# A minibinder for a POTRA domain-containing protein

The target is a POTRA domain-containing protein from *Phenylobacterium* sp.

Target sequence: MRRRLLITALAMLLAAGPAQAAGAPKKAEDKAASAHVDIAPVALPVVVKGQIVNYIFVGVRLNLSPMANVQKLREQEPFFRDALVRAAHRQPFTKADDYLVIDEARLKAVMLKEGVRIGGKDVQSVAVLSQTPKRRTGVPKPPTS

Starting binder: EEFDPAFFDFEEFEGYTVYFDRFRDDDGNTILVFQYGLGPNPDDIDEVFEKAKQEFREKYPDKDFKIITEKELKELLLA

The two are predicted to dock like this:
């Protein structure tokens, strides 16, 4: 019973997040696995001879410092997504000798730079969570509407 | 016309951004793909796309392209 009363007094700080209850880093108790911002899968163009002939849907994760204000950076997801889409159109992320495959290393490097520009030093690394379709060549016909 | 076949463009109105791609299918047809960029929240997205389509039709009355959204594109390519 006394621990509930103490937790309730600290719960006013927990309204913003339980990891802040004791001044301890939130990552130590609850947020270590959640210190990231995910960009939902977005269609990135495949360009061949100046034409968009396919799309690859790519999911991207920005990994954050354990000390990051995760909620504030998650609110910036539209800006991270915008940077990804613009970068992909300026220079498609498909490999130069295999446009069926995303160059994950280059995408990570570009998005780390953009992530730091937008979100600051708390953006520490980038992971590619998915790419769909991975090895499809050609483009199916559009559905008849 | 300054239209690039791989052209990427966008319109900003009322705090929204909609991206426009020219996608060339296997039959050689051109399809415009509209993607949501910057904007307030998902509840406005359908209205944003309808306004963007209307603006495109008014600006390019002779360009009768099929226009699809990113969601429709995903179903087209991935089912």
């Amino acid at each position: 019973m006394r621990r509930r009363l103490l937790i309730t007094a600290l719960a006013m700080l927990l309204a913003a997040g339980p990891a802040q209850a004791a001044g301890a880093p939130k990552k130590a108790e609850d947020k270590a696995a959640s210190a990231h911002v995910d960009i939902a899968p977005v269609a990135l163009p495949v360009v061949v001879k100046g034409q968009i002939v396919n799309y690859i849907f790519v999911g991207v994760r920005l990994n954050l410092s354990p000390m990051a204000n995760v909620q504030k950076l998650r609110e910036q997801e539209p800006f991270f997504r915008d940077a990804l889409v613009r970068a992909a159109h300026r220079q498609p992320f498909t490999k130069a000798d295999d446009y069926l495959v995303i160059d994950e290393a280059r995408l990570k490097a570009v998005m780390l730079k953009e992530g730091v520009r937008i979100g600051g030093k708390d953006v520490q690394s980038v992971a590619v969570l998915s790419q769909t379709p991975k090895r499809r060549t050609g483009v199916p016909k559009p559905p008849t509407s | 016309e300054e239209f690039d076949p791989a052209f990427f463009d966008f319109e900003e109105f009322e705090g929204y951004t909609v991206y426009f791609d020219r996608f060339r299918d296997d039959d050689g047809n051109t399809i415009l793909v509209f993607q949501y960029g910057l904007g307030p929240n998902p509840d406005d997205i359908d209205e944003v796309f309808e306004k963007a389509k209307q603006e495109f039709r008014e600006k390019y009355p002779d360009k009768d392209f099929k226009i699809i959204t990113e969601k429709e594109l995903k179903e087209l390519l991935l089912a």

Every structure and binding outcome here is a computed prediction, and none comes from an experiment.

## The binder's sheet and the target's helix

Is any binding penalty predicted from Asp4Ser+Phe10Met+Tyr36Phe+Gly39Met in the starting binder? None; the prediction is a large bonus, and this becomes the working design. Glycine offers no side chain at loop position 39, whereas methionine packs against target Arg81, whose long hydrocarbon stem suits a flexible, nonpolar partner. Binder residue 36 trades packing on that arginine for a backbone hydrogen bond to it, and binder Gln35 now rests on target Val85.

Binder Met10 gives up phenylalanine's contact with target Arg86, and position 4 still only grazes the target. The closer fit around target Arg81 plausibly explains the gain, though no one swap can be credited.

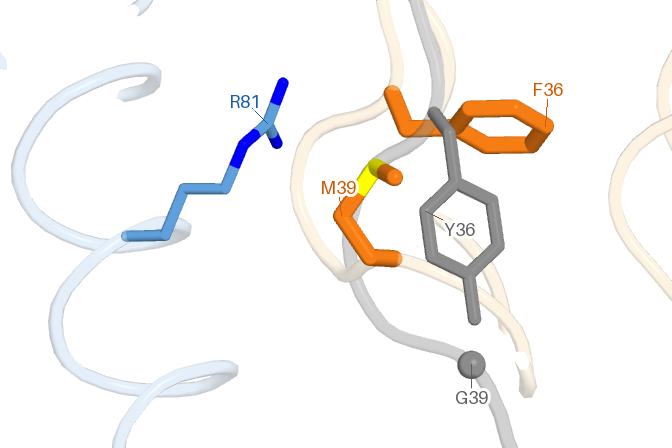
Tyr36Phe and Gly39Met beside target Arg81, with old side chains in gray, new ones in orange and target residues in blue. The close-ups each come from a single predicted structure, whose polar contacts are dashed; some don't hold up in repeat predictions, and the text doesn't count them.

Is Asp21Asn+Leu38Lys likely to strengthen binding? Yes, a clear gain is predicted, and both swaps join the working design. On the binder's second strand, Asn21 keeps aspartate's hydrogen bonds to target Tyr55 and His89 and its packing on target Ile52, though not its packing on the histidine. Binder Lys38 lies against target Pro78, Phe79 and Asp82, as leucine does.

With contacts so similar, charge may be the explanation. A neutral amide is easier to bury than a carboxylate, and lysine brings a positive charge near the target's aspartate.

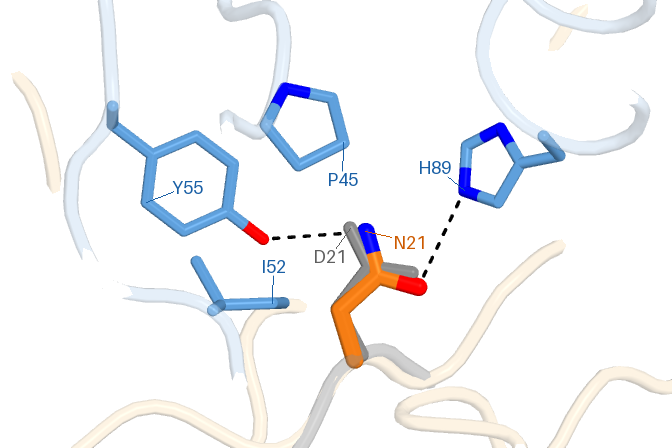
Asp21Asn among target Pro45, Ile52, Tyr55 and His89.

Is the Ser4Asp+Asn21Asp+Phe36Tyr+Leu77Ile design predicted to bind more weakly than the working design, or more strongly? Much more weakly, by prediction, so it is set aside. Binder Tyr36 loses the backbone hydrogen bond to target Arg81, and binder Gln35 leaves target Val85. Binder Asp21 keeps both hydrogen bonds but restores a charge there, while Asp4 makes no lasting contact. Binder Ile77 reaches more of the target than leucine does, adding Phe57 and Arg136, so broader contact alone does not ensure a better prediction.

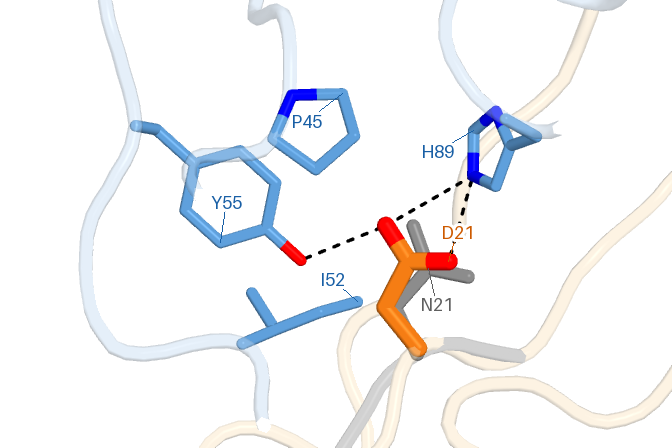
Asn21Asp with target Pro45, Ile52, Tyr55 and His89.

Consider Tyr19Arg+Gly37Asp. Does it raise, lower or preserve predicted binding? It is predicted to lower it sharply, and the working design stands. Binder Tyr19 normally lays its ring on Val85 and His89 of the target's helix, and binder Gly37 hydrogen-bonds through its backbone to target Arg81. The new design has no reliable placement on the target, so its contacts cannot be read. Arginine may be a poor substitute for the ring, and aspartate may crowd the loop or repel target Asp82.

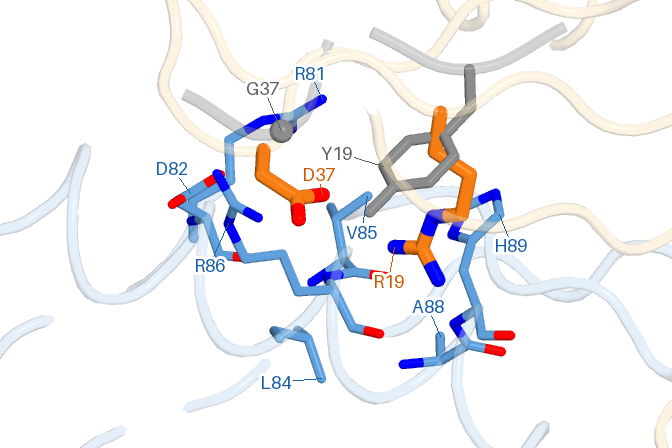
Tyr19Arg and Gly37Asp, overlaid on the earlier pose, near target Arg81, Asp82, Val85 and His89.

## The binder's N-terminal loop and the target's strands

Is the Phe7Asn+Phe23Leu+Gln35Asn+Leu73Phe design expected to bind worse? Yes, far worse, and it is dropped. Its position on the target is uncertain, but all four replaced residues make contacts in the working design. Binder Phe7 sits among target Pro45, Val47, Ile52 and His89, a largely nonpolar patch that a small amide would probably fill poorly.

Binder Phe23 covers target Ile52 and Tyr55, Gln35 hydrogen-bonds to the backbone of target Ala43, and Leu73 lies on target Tyr55 and Phe57. Shrinking the first two and enlarging the third could each spoil the fit.

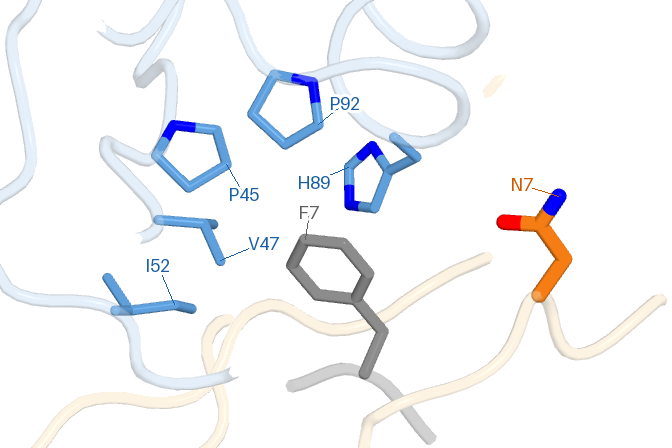
Phe7Asn, overlaid on the earlier pose, among target Pro45, Val47, Ile52, His89 and Pro92.

Does Glu2Asp+Asp44Ile carry a predicted binding penalty? No, it brings a clear bonus, and both swaps enter the working design. Binder Asp2 settles against target Lys49, where glutamate finds no steady partner, and the opposite charges may help. Binder position 44 has no lasting target contact with either side chain, so any effect there is presumably indirect. Binder Phe8 and Asn21 also gain packing on target His89, while binder Asp26 loses a salt bridge to target Arg136.

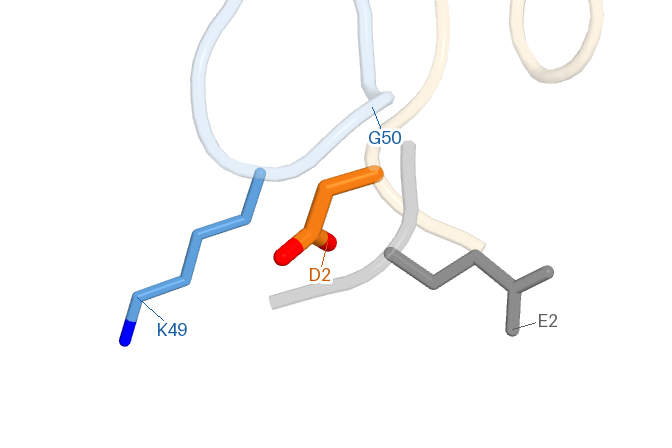
Glu2Asp near target Lys49 and Gly50, with the old binder overlaid on the new pose.

Is Pro5Ser+Phe7Glu+Phe34Leu+Lys38Pro likely to strengthen binding? No, it is predicted to weaken it greatly, and the working design is kept. Binder Glu7 abandons the whole patch that phenylalanine occupies and touches only target Gly50, as might be expected of a charge offered a greasy surface. Binder Pro38 loses the packing on target Pro78 and Phe79, along with the backbone hydrogen bond to target Asp82; proline has no backbone NH to donate. Binder positions 5 and 34 have no steady target contact before or after.

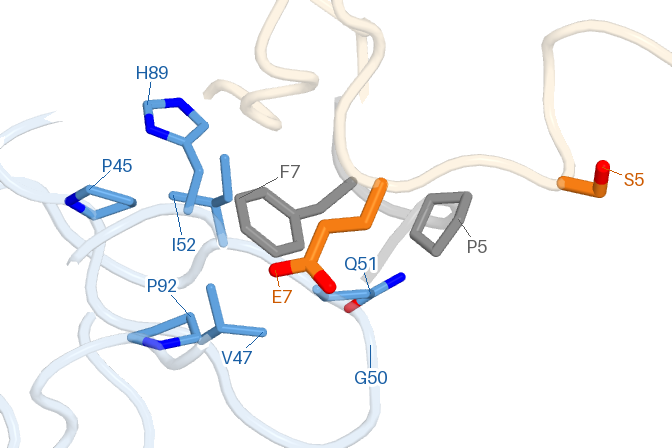
Phe7Glu and Pro5Ser near target Pro45, Val47, Gly50, Ile52 and His89.

## The binder's second helix and neighboring strand

Would Glu70Asp+Leu76Ile make predicted binding weaker or stronger? Much weaker, most likely, so neither swap stays. From the binder's second helix, Glu70 both hydrogen-bonds to the backbone of target Ala43 and forms a salt bridge with target Arg81. Aspartate, one carbon shorter, keeps only the salt bridge, which suggests that reach matters as well as charge.

Binder Ile76 picks up target Pro140, where leucine only brushes target Lys134. The whole binder also shifts, losing the hydrogen bonds from its Thr17 to target Arg86 and from its Asn21 to target Tyr55.

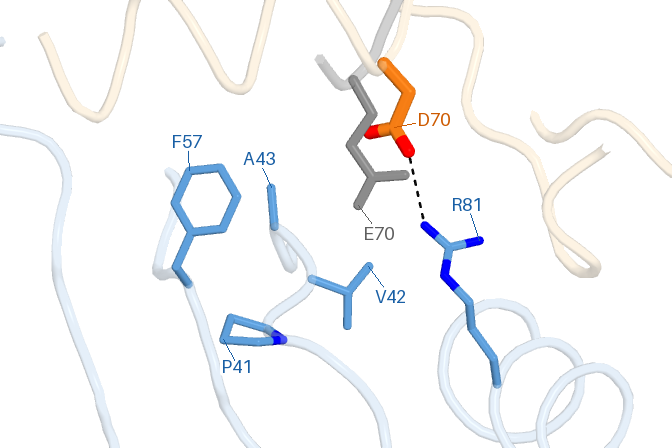
Glu70Asp with target Val42, Ala43, Phe57 and Arg81.

Consider Asn21Asp+Phe23His+Glu70Arg+Leu73Val. Does modelled binding rise, fall or hold? It is predicted to fall steeply, with no dependable pose, and the design is discarded. Arginine at binder position 70 would face target Arg81 with a like charge in place of a salt bridge. Binder His23 and Val73 would offer less nonpolar surface around target Tyr55, and Asp21 would put a charge beside it again. Any of these could contribute.

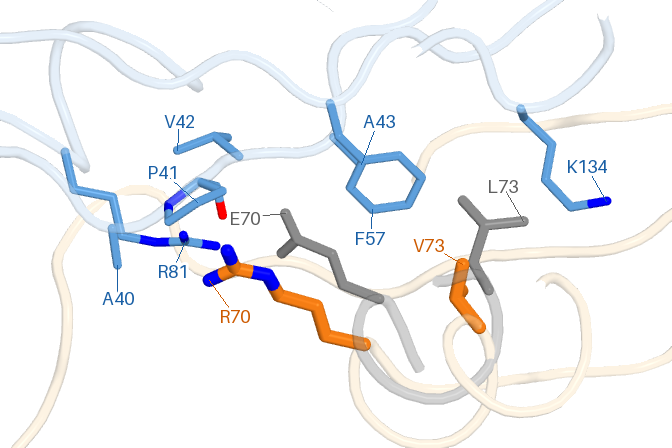
Glu70Arg and Leu73Val, overlaid on the earlier pose, near target Ala43, Phe57, Arg81 and Lys134.

Is the Asn21Tyr+Met39Gly design expected to bind worse? Yes, much worse, and the working design is unchanged. No trustworthy pose emerges. Tyrosine may be too bulky where binder Asn21 hydrogen-bonds to target Tyr55 and His89, and glycine removes the side chain that covers target Arg81.

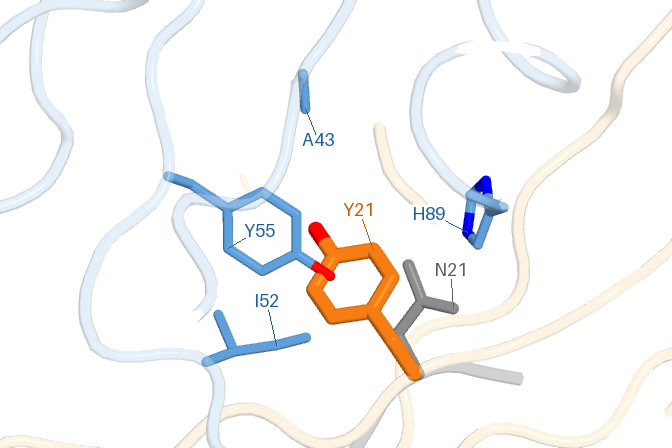
Asn21Tyr, overlaid on the earlier pose, among target Ala43, Ile52, Tyr55 and His89.

## The binder's loops and the strands beside them

Is there a predicted binding cost to Asp2Trp+Lys38His? Yes, a large one, so both are left out. Binder Trp2 loses aspartate's contact with target Lys49. Binder His38 keeps the packing on target Pro78 and Phe79 and the backbone hydrogen bond to target Asp82, but no longer packs on that aspartate. Each swap removes a charge opposite to its target neighbor's, which may matter, though the modest contact changes do not fully explain so large a drop.

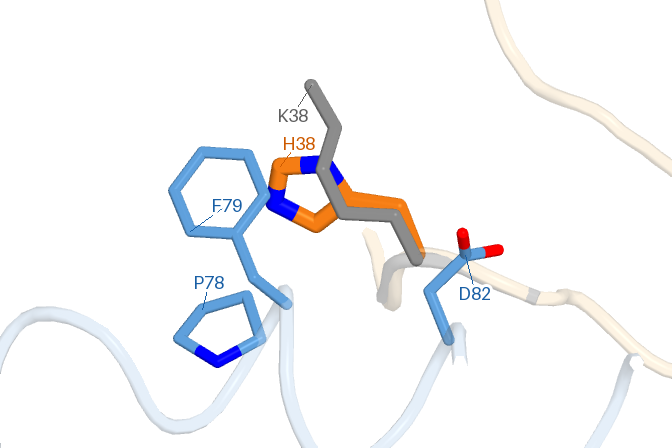
Lys38His against target Pro78, Phe79 and Asp82.

Is Phe7Glu+Met10Ala+Glu70Lys+Leu77Phe likely to strengthen binding? No, it is expected to weaken it severely, and it is not kept. The pose is unresolved, but two earlier concerns recur: binder Glu7 puts a charge where a ring fills a nonpolar patch, and Lys70 reverses the charge facing target Arg81. Binder Phe77 also adds bulk where leucine meets target Phe57 and Lys134, while Ala10 replaces a residue with no steady target contact.

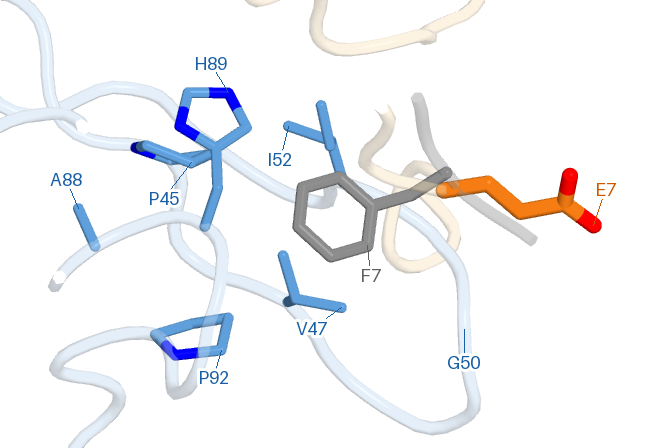
Phe7Glu, overlaid on the earlier pose, among target Pro45, Val47, Ile52, His89 and Pro92.

Would the Phe8Ala+Arg24Glu+Gln35Lys+Met39Phe design be expected to bind more weakly or more strongly? Far more weakly, the prediction says, so the working design remains. With no credible pose, only the old contacts offer clues. Binder Ala8 removes a ring from target His89, and Lys35 puts a charge where glutamine meets the target's Ala43 backbone and Val85. Binder Phe39 may fit target Arg81 less readily than flexible methionine. Binder Arg24 bonds to target Arg135 through its backbone, so that swap is harder to interpret.

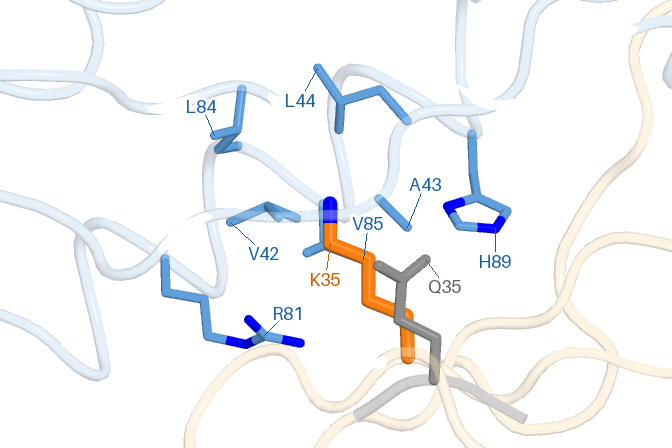
Gln35Lys, overlaid on the earlier pose, near target Ala43, Arg81, Val85 and His89.

## The target's helix from Arg81 to His89

Consider Phe36Ala+Met39Arg. Does it raise, lower or preserve computed binding? It lowers predicted binding clearly, though less than the other losses so far, and is set aside. Binder Ala36 keeps the backbone hydrogen bond to target Arg81, so that bond does not need a ring. Binder Arg39 still packs on target Arg81 and adds a salt bridge to target Glu77, but brings two positive charges close together. That repulsion, or the loss of phenylalanine's bulk, may outweigh the new bridge.

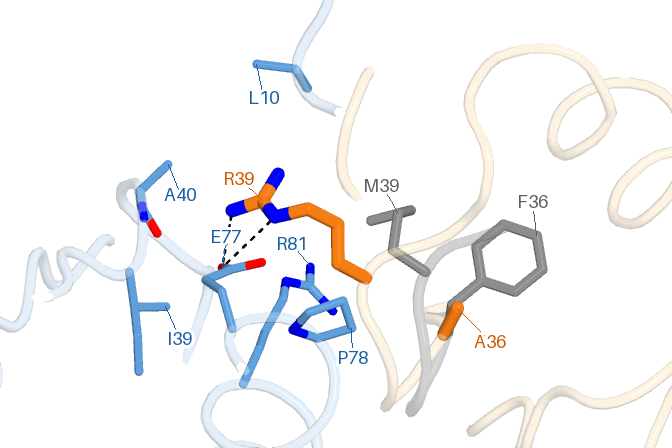
Met39Arg and Phe36Ala near target Glu77, Pro78 and Arg81, with the old binder overlaid on the new pose.

Is the Phe8Tyr+Tyr19His+Arg22Gln+Glu70Asp design expected to bind worse? Yes, by a wide margin, and it is dropped without yielding a reliable pose. Both binder rings at positions 8 and 19 normally rest on target His89, and more polar replacements may suit that packing less well. Binder Asp70 again shortens the reach toward target Ala43. Binder Arg22 only skims target Ile52, so it offers little explanation.

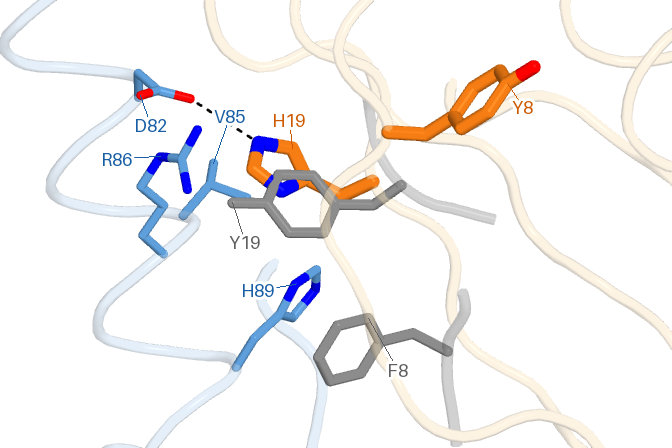
Tyr19His and Phe8Tyr near target Asp82, Val85, Arg86 and His89.

Is any binding penalty predicted from Phe8Tyr+Asn21His? Yes, a heavy one, and the working design stays. Binder Tyr8 loses phenylalanine's contact with target His89. Binder His21 keeps both of asparagine's hydrogen bonds and adds packing on target Tyr55, and binder Leu77 and Leu78 gain contacts too. The extra hydroxyl or the larger ring may strain the fit, but the contacts do not account for the size of the loss.

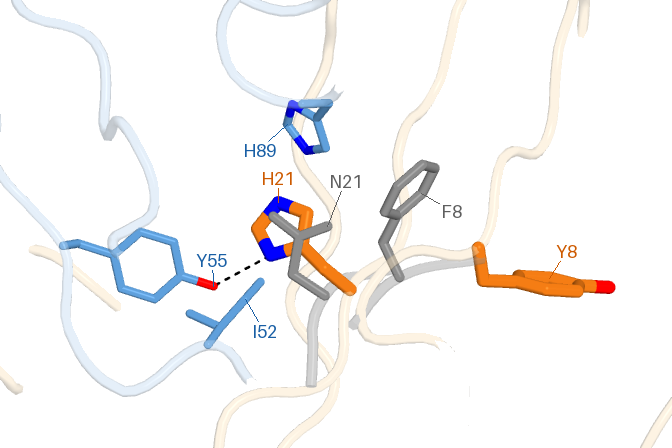
Asn21His and Phe8Tyr with target Ile52, Tyr55 and His89.

Is Tyr19Glu+Met39Tyr likely to strengthen binding? No, it is predicted to weaken it greatly, leaving the pose uncertain, and neither swap is kept. Like arginine earlier, glutamate at binder position 19 replaces the ring on target Val85 and His89 with a charged chain. Charges of both signs thus appear in poorer designs, hinting that the ring's packing is what counts. Binder Tyr39 again puts a rigid ring where methionine can mold itself to target Arg81.

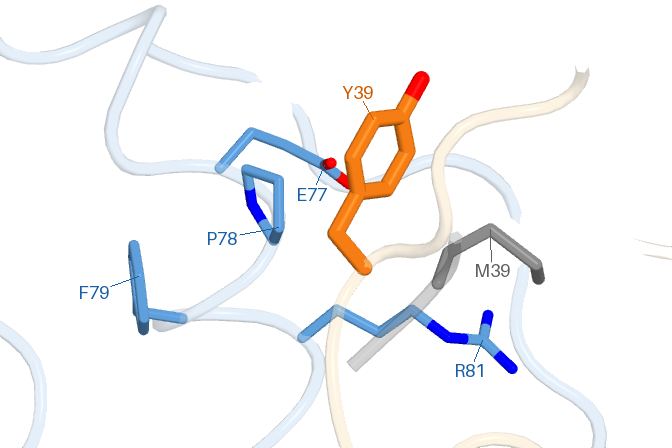
Met39Tyr, overlaid on the earlier pose, near target Glu77, Pro78, Phe79 and Arg81.

## The whole interface

The best design carries Glu2Asp+Asp4Ser+Phe10Met+Asp21Asn+Tyr36Phe+Leu38Lys+Gly39Met+Asp44Ile. It is predicted to bind far better than the starting binder, and its interface is modelled with confidence.

Final binder: EDFSPAFFDMEEFEGYTVYFNRFRDDDGNTILVFQFGKMPNPDIIDEVFEKAKQEFREKYPDKDFKIITEKELKELLLA

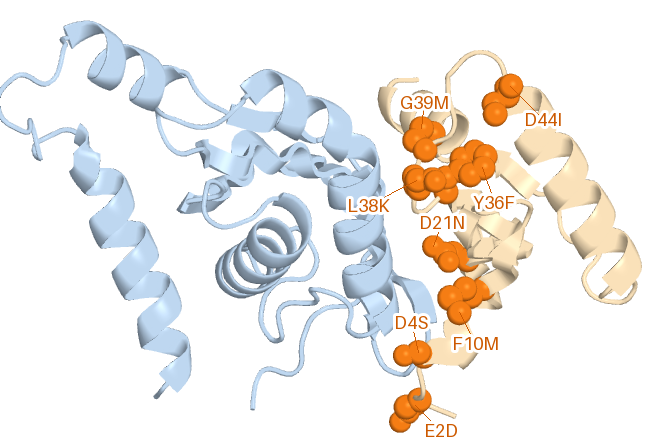
The final complex, with the target in pale blue, the binder in pale orange and the side chains that differ from the start as orange spheres.

Because every design combines swaps, preferences at single positions remain inferences. The predictions favor nonpolar cover over the target's strands and helix. That means binder Phe7 on the patch around target Pro45, Val47 and Ile52, and binder Phe8 and Tyr19 on target His89. Binder Phe23, Val33, Leu73 and Leu77 extend this cover across target Tyr55 and Phe57.

Among polar residues, the predictions favor a small, neutral Asn21 on the binder to bond with target Tyr55 and His89, and binder Gln35 and Glu70, which are long enough to reach the backbone of target Ala43. Target Arg81 is best served by the charge of binder Glu70, the flexible side chain of Met39 and backbone bonds from Phe36 and Gly37. At the edges, binder Lys38 suits target Asp82, and binder Asp2 suits target Lys49.

The predictions argue against polar or charged replacements for the binder's contacting rings, a charge or a ring at position 21, proline at 38, shorter side chains at 35 or 70, and positive charges facing target Arg81.